The binder covered a largely hydrophobic stretch of helical surface, edged with charged side chains, on a four-helix bundle copper-binding protein from Halosegnis sp. DT85. It also held part of the target's glycine-rich C-terminal tail. Nothing here was measured, and every structure and effect on binding was a computational prediction.

Target sequence: MTQPRQQAGGYGTIGPMEQQQGTVTGQGFPAPGPDITLEEAISEEMRVVLHDFVESANVAEWCADRCLDEQGMAECARLCRDVADIARLNVELLARDSAFGAELAEVFVVAAEAAARECARHPTKHCQECAEVLPRAARATRKMLASFEQGGQIQPGQGIGQF

Starting binder, an 85-residue minibinder: MSAADKIARIILRMLHRGLKPYAGKNIKGFEIFLRVETPRDFKREYRNNPEFKKFMDDAYENYIKKNDYLFRLFKIFKRLVKKAL

Predicted structure:
């Protein structure tokens, strides 16, 4: 009797002219969502970010691997591995319109900016590549996130608040 | 495992690693934090374990707030915890 309520992804931000919704049919089965391609479903901002996540994952994974063979590069390796892992999962969550894609994208921005700052300290080509690519990806991601009208910020007060 | 739990585990790994320099201030509290793997674990321990609550309150005030990287990660994690049942 009870039908699953499904709103794909929870973004509401996939394509401003398109709606993702399921409707209840008279047969008790959930209605299918819209029959559109990925390109039709996503905004320009999201399309750019999906591309940037792939590039970020590739250059960060390369950088992390190269860092393992070099002295003094442990922090760069750790941060770049984090970036690569996060970027790949972000592609998955955003592509399937997961309700949590925006939250993981916020984590990507934090990780990418930290990795870029660390990579910028090192003259090797793989680190300088990350120092160029990752801030660009972070800026595109911030732009996409700004378009989503995310939930409220946690108010800064004294202490960490209630749980 | 839900997407929220996957995200939380990523953030917690980063927070666990980032809080290691602070661990000496309260080793027991930090060991409890290392066992927190989900937003529900965090909510449960923070509400019910005064030693963990003191550790997290002190770590937040004395360390996390002063580190932009950790502060930004923790802010995201707090939202996941508030949503958890």
């Amino acid at each position: 009797m009870t039908q699953p309520r499904q709103q794909a992804g929870g973004y509401g931000t996939i394509g401003p002219m398109e709606q993702q919704q399921g409707t209840v049919t008279g047969q008790g089965f959930p209605a299918p969502g819209p029959d559109i391609t990925l390109e039709e479903a996503i905004s320009e901002e999201m399309r750019v970010v999906l591309h940037d996540f792939v590039e970020s994952a590739n250059v960060a994974e390369w950088c992390a691997d190269r860092c393992l063979d070099e002295q003094g590069m442990a922090e760069c390796a750790r941060l770049c591995r984090d970036v690569a892992d996060i970027a790949r999962l972000n592609v998955e969550l955003l592509a399937r319109d997961s309700a949590f894609g925006a939250e993981l994208a916020e984590v990507f921005v934090v990780a990418a900016e930290a990795a870029a700052r660390e990579c910028a300290r090192h003259p090797t080509k793989h680190c300088q590549e990350c120092a160029e690519v990752l801030p660009r990806a972070a800026r595109a991601t911030r732009k996409m996130l700004a378009s989503f009208e995310q939930g409220g910020q946690i108010q800064p007060g004294q202490g960490i608040g209630q749980f | 495992m839900s997407a929220a739990d996957k995200i939380a585990r990523i953030i917690l790994r980063m927070l666990h690693r980032g809080l290691k320099p602070y661990a000496g201030k309260n080793i027991k509290g930090f060991e409890i934090f290392l066992r927190v793997e989900t937003p529900r674990d965090f909510k449960r321990e923070y509400r019910n374990n005064p030693e963990f609550k003191k550790f997290m309150d002190d770590a937040y005030e004395n360390y996390i707030k002063k580190n932009d990287y950790l502060f930004r990660l923790f802010k995201i994690f707090k939202r996941l915890v508030k949503k958890a049942l």

Binder helices 1 and 5 lay against the target's I86, L93, F100, L104, V107 and V110, while helices 3, 4 and 5 met I160 and F163 in the tail. Edits always refer to the binder, and the starting sequence served as the first lead.

The first design combined R17N, K78S and K83I. R17 and K83 had formed salt bridges with target D82 and E103, and K78 had lain against the tail's I154, I160 and F163. By the score, the result was far inferior to the start. It could not be placed on the target with confidence, perhaps because charge pairing and tail packing were removed together.

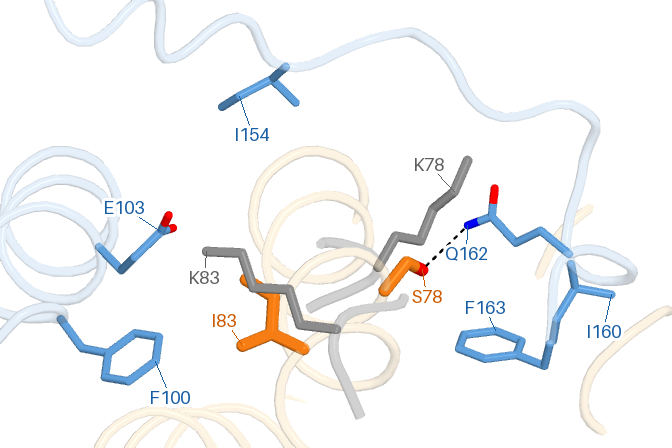
K78S and K83I near target E103, I154, I160 and F163, with old side chains gray, new ones orange and target residues blue. Here and below, any dashes link polar atoms that lie close in one sampled model; some don't hold up in repeat predictions, and the text doesn't count them.

Next came I7K, M56Y and E61S. I7, in helix 1, had sat against target L93, F100 and L104, whereas M56 and E61 only grazed the tail. This design was also far inferior. No reliable pose emerged, and a lysine charge among hydrophobic side chains was the likeliest cause, though it was not tested alone.

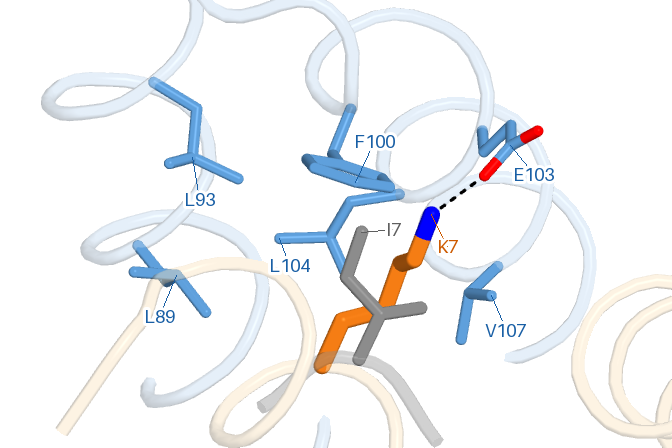
I7K with target L93, F100, L104 and V107.

M56W, Y60D and L73Y altered helices 4 and 5, where M56 had brushed target I160, Y60 had covered G159 and I160, and L73 had met V110. The score put this design far below the current lead. Y73 still reached V110, but neither W56 nor D60 held a steady contact, and binder Y46 lost I160. A looser hold on the tail may have been responsible.

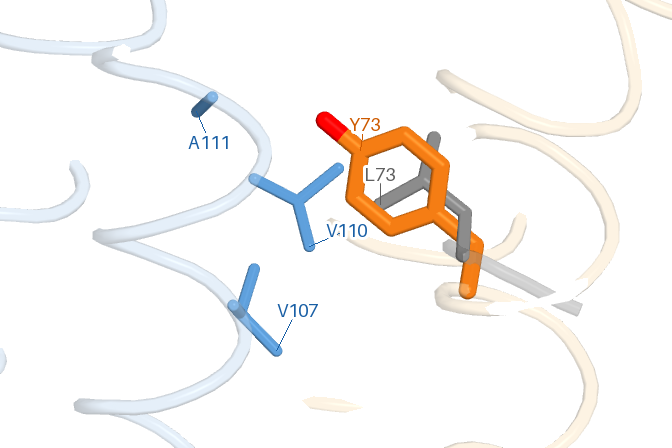
L73Y beside target V107, V110 and A111.

Another design carried I7V, M14L and I27L. I7 had occupied the patch around target L104, M14 had touched I86 and V107, and I27 had no steady contact. It proved superior by the score and became the current lead, with all three edits retained. V7 kept only L104, L14 rested against D82, L27 stayed off the interface, and binder M56 now packed against I160. Compact hydrophobic residues may have seated helix 1 better, but the contacts did not single out a cause.

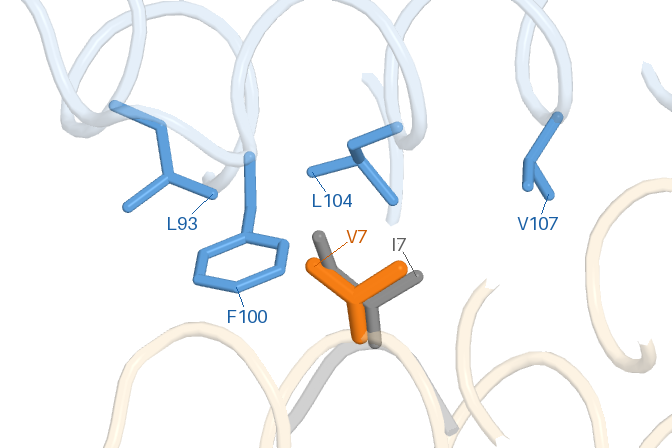
I7V with target L93, F100, L104 and V107.

A4V, R17Q and D57S followed. A4 had touched target F100, R17 had lain along R78 while pairing with D82, and D57 had met I160. The combination was far inferior to the current lead. V4 kept F100, but Q17 and S57 only skimmed their former partners. The lost salt bridge was a plausible contributor, since glutamine cannot offset an aspartate's charge.

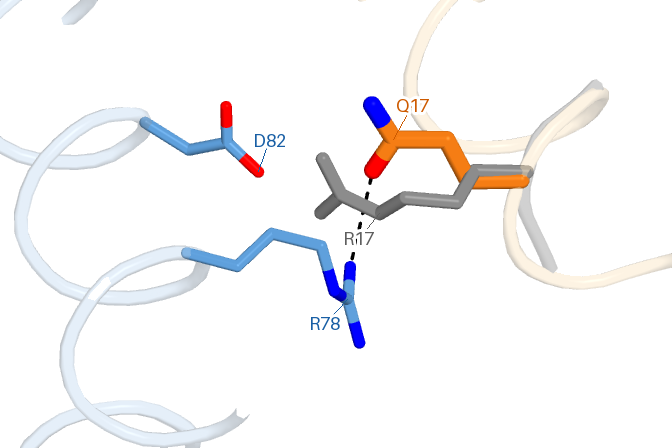
R17Q near target R78 and D82, with the old binder laid onto the new pose.

A3L, I11M and L14I all fell in helix 1, at residues that had contacted target F100, V107 and D82, respectively. By the score, this was a far inferior design. L3 shifted to L93, M11 and I14 kept the same partners, and binder D68 even gained a salt bridge with target R117. These contacts did not explain the drop, although the helix may have been sensitive to side-chain shape.

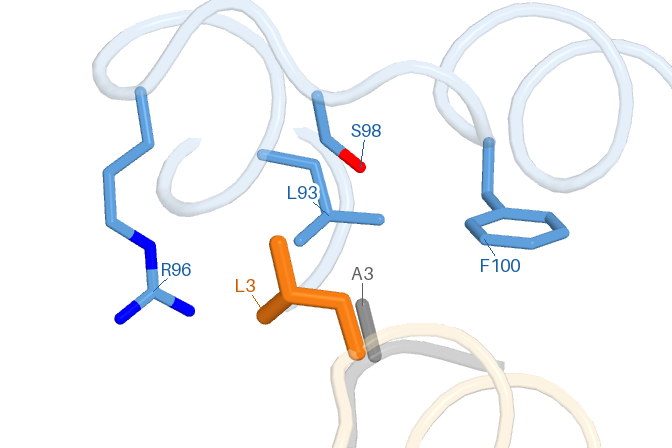
A3L among target L93, R96, S98 and F100.

E45L changed a helix 3 residue with no steady target contact. The design scored about level with the current lead and was not kept. L45 also stayed clear of the target, which probably explained why the loss of charge mattered so little.

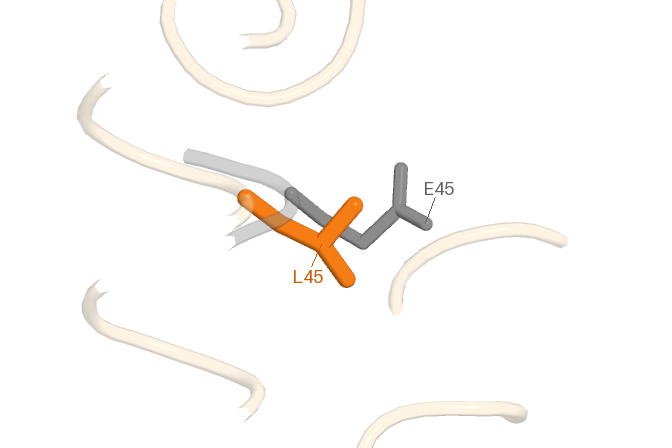
E45L, with no target residue close enough to be drawn.

V81I added a methylene group to a helix 5 residue that had packed against F163, at the tip of the target's tail. The design was superior by the score and took over as the current lead. I81 kept the same partner, although binder K78 lost a hydrogen bond to the backbone of target G159. The longer side chain probably filled the space beside the aromatic ring more fully.

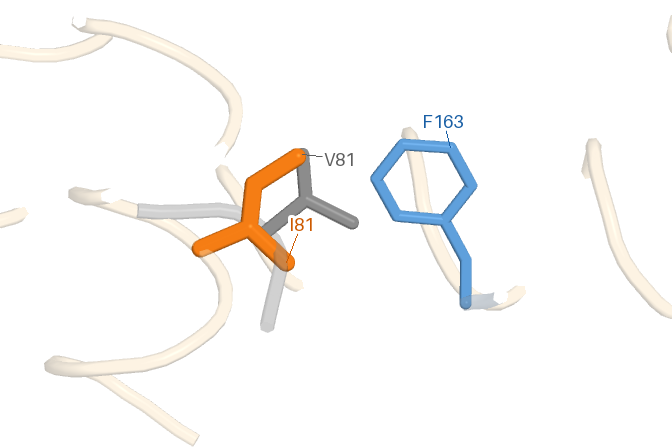
V81I beside target F163.

K6F, Y60Q and F74L were then made together. K6 had touched target L89 near the like-charged R96, Y60 had covered G159 and I160, and F74 had met I160. The outcome was far inferior by the score. F6 kept L89, and Q60 and L74 both contacted I160 and F163. However, binder I81 lost F163, and R13 lost its salt bridges to target D82 and D85, suggesting that disruption at both sites outweighed any relief of charge repulsion.

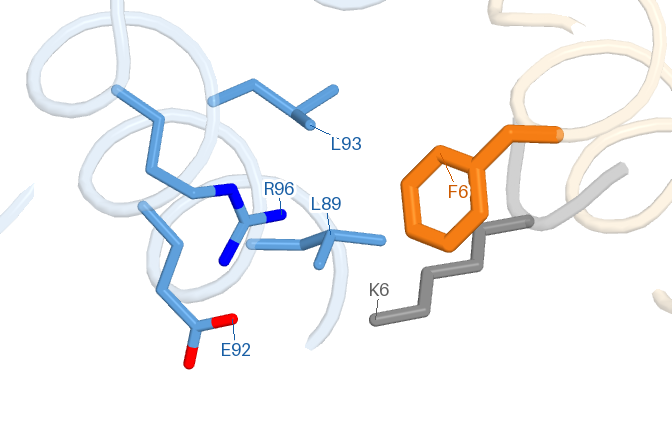
K6F with target L89, E92, L93 and R96.

K78L replaced a lysine that, in the current lead, had lain against target F163. The score was essentially unchanged, and the lysine stayed. L78 touched both I160 and F163, so a nonpolar chain seemed to serve as well here without the charge.

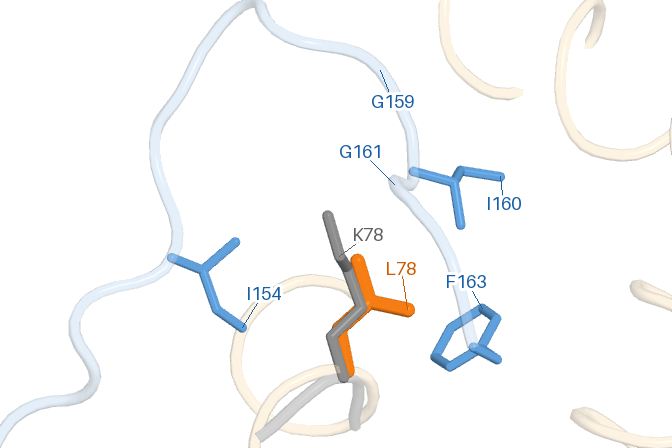
K78L with target I154, G159, I160, G161 and F163.

Y60F removed the hydroxyl from the ring that had covered target G159 and I160. This design was comparable to the current lead, which again stood. F60 preserved both contacts, implying that the ring did the packing and the hydroxyl contributed little.

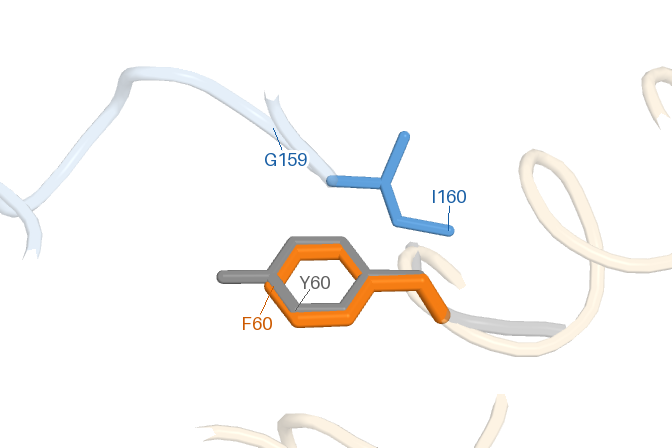
Y60F against target G159 and I160.

V7Y, I10E and M56Y came next. V7 had contacted target L104, I10 had sat on I86 and L89, and M56 had only brushed I160. The design ranked as far inferior, and its placement on the target was uncertain. A bulky ring at position 7 could have crowded the interface, while E10 would have brought a negative charge onto hydrophobic surface near target D85.

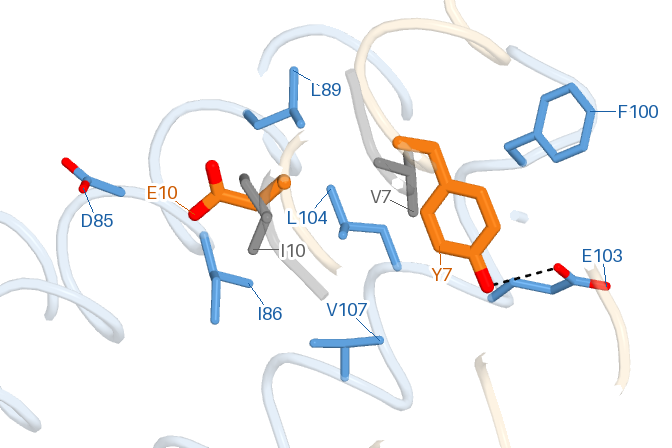
V7Y and I10E with target D85, I86, L89, F100 and L104.

L14S shortened the helix 1 side chain that had rested against target D82. On its own, it made the design far inferior by the score. The model no longer settled on a convincing pose. Serine probably left a gap beside target I86 and V107, and it also favors helices less than leucine does.

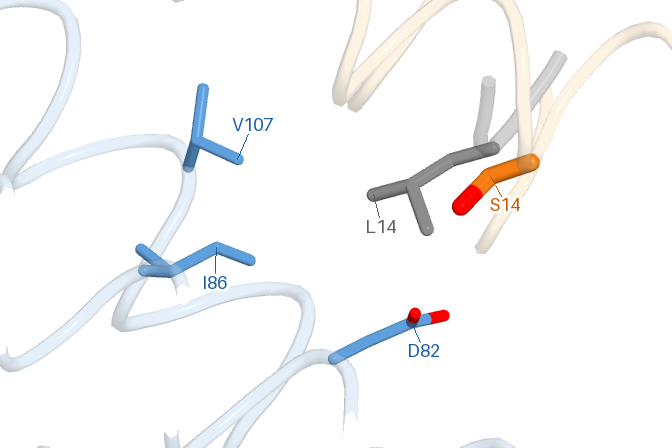
L14S near target D82, I86 and V107.

A4I, Y60W and Y69F changed residues that had touched target F100, the G159 and I160 pair, and the V110 and A114 pair, respectively. The score showed a far inferior design. I4 and F69 kept their partners, but W60 lost G159, and binder A84 came away from F100. Extra bulk at position 4 or 60 may have disturbed the fit, though a role for the missing Y69 hydroxyl could not be excluded.

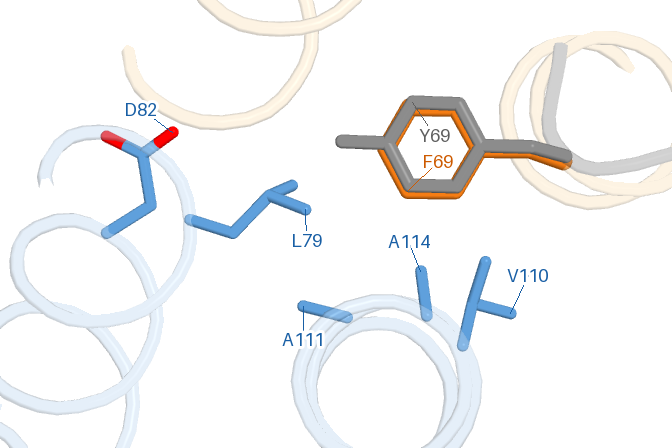
Y69F with target L79, D82, V110, A111 and A114.

I10V, E61R and K75R were combined in another design. I10 had packed against target I86 and L89, E61 had grazed G159, and K75 had met I154. It was inferior by the score, though less severely. V10 traded L89 for L104, R61 made no steady contact, and R75 kept I154. The shorter valine may have covered its patch less well, but its effect was not isolated.

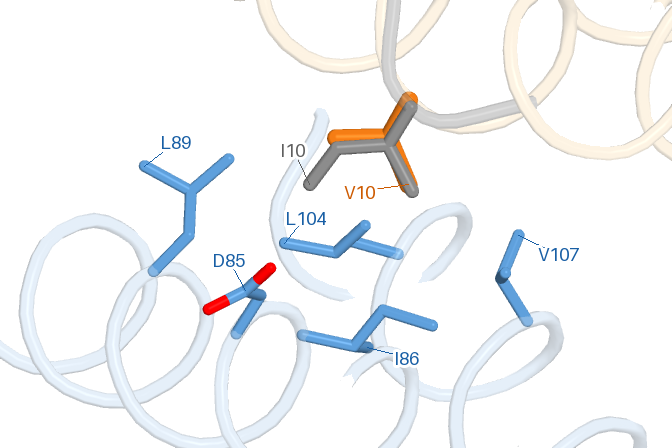
I10V with target D85, I86, L89, L104 and V107.

The best design overall therefore carried I7V, M14L, I27L and V81I. It was far superior to the start by the score, and its interface was predicted with confidence.

Final binder: MSAADKVARIILRLLHRGLKPYAGKNLKGFEIFLRVETPRDFKREYRNNPEFKKFMDDAYENYIKKNDYLFRLFKIFKRLIKKAL

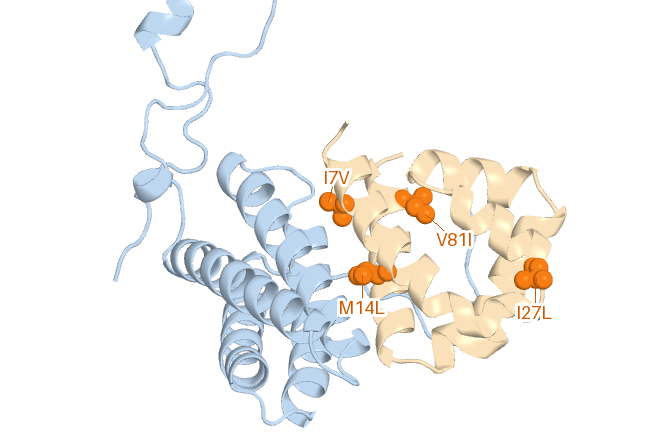
The whole final complex, with the target pale blue, the binder pale orange and side chains that differ from the start as orange spheres.

Taken together, the predictions favored aliphatic residues along binder helix 1, with V7, I10 and I11 against target L104, I86, L89 and V107, and leucine at position 14. Y69, L73, I76 and L80 extended the packing from target A114 and V110 to F100. Around this core, the preferred designs kept R13 and R17 facing target D82, with R13 also reaching D85, and R72, R79 and K83 paired with target E113, E106 and E103. At the tail, the predictions favored isoleucine at 81 among the binder's F42, Y46 and F74, and accepted tyrosine or phenylalanine at 60 and lysine or leucine at 78.

The clearest thing to avoid was serine at 14. Designs with charge or bulk at 7, glutamate at 10, larger residues at 4, a neutral amide at 17, or aspartate, glutamine or tryptophan at 60 were also disfavored in the predictions, although each of those edits came with others.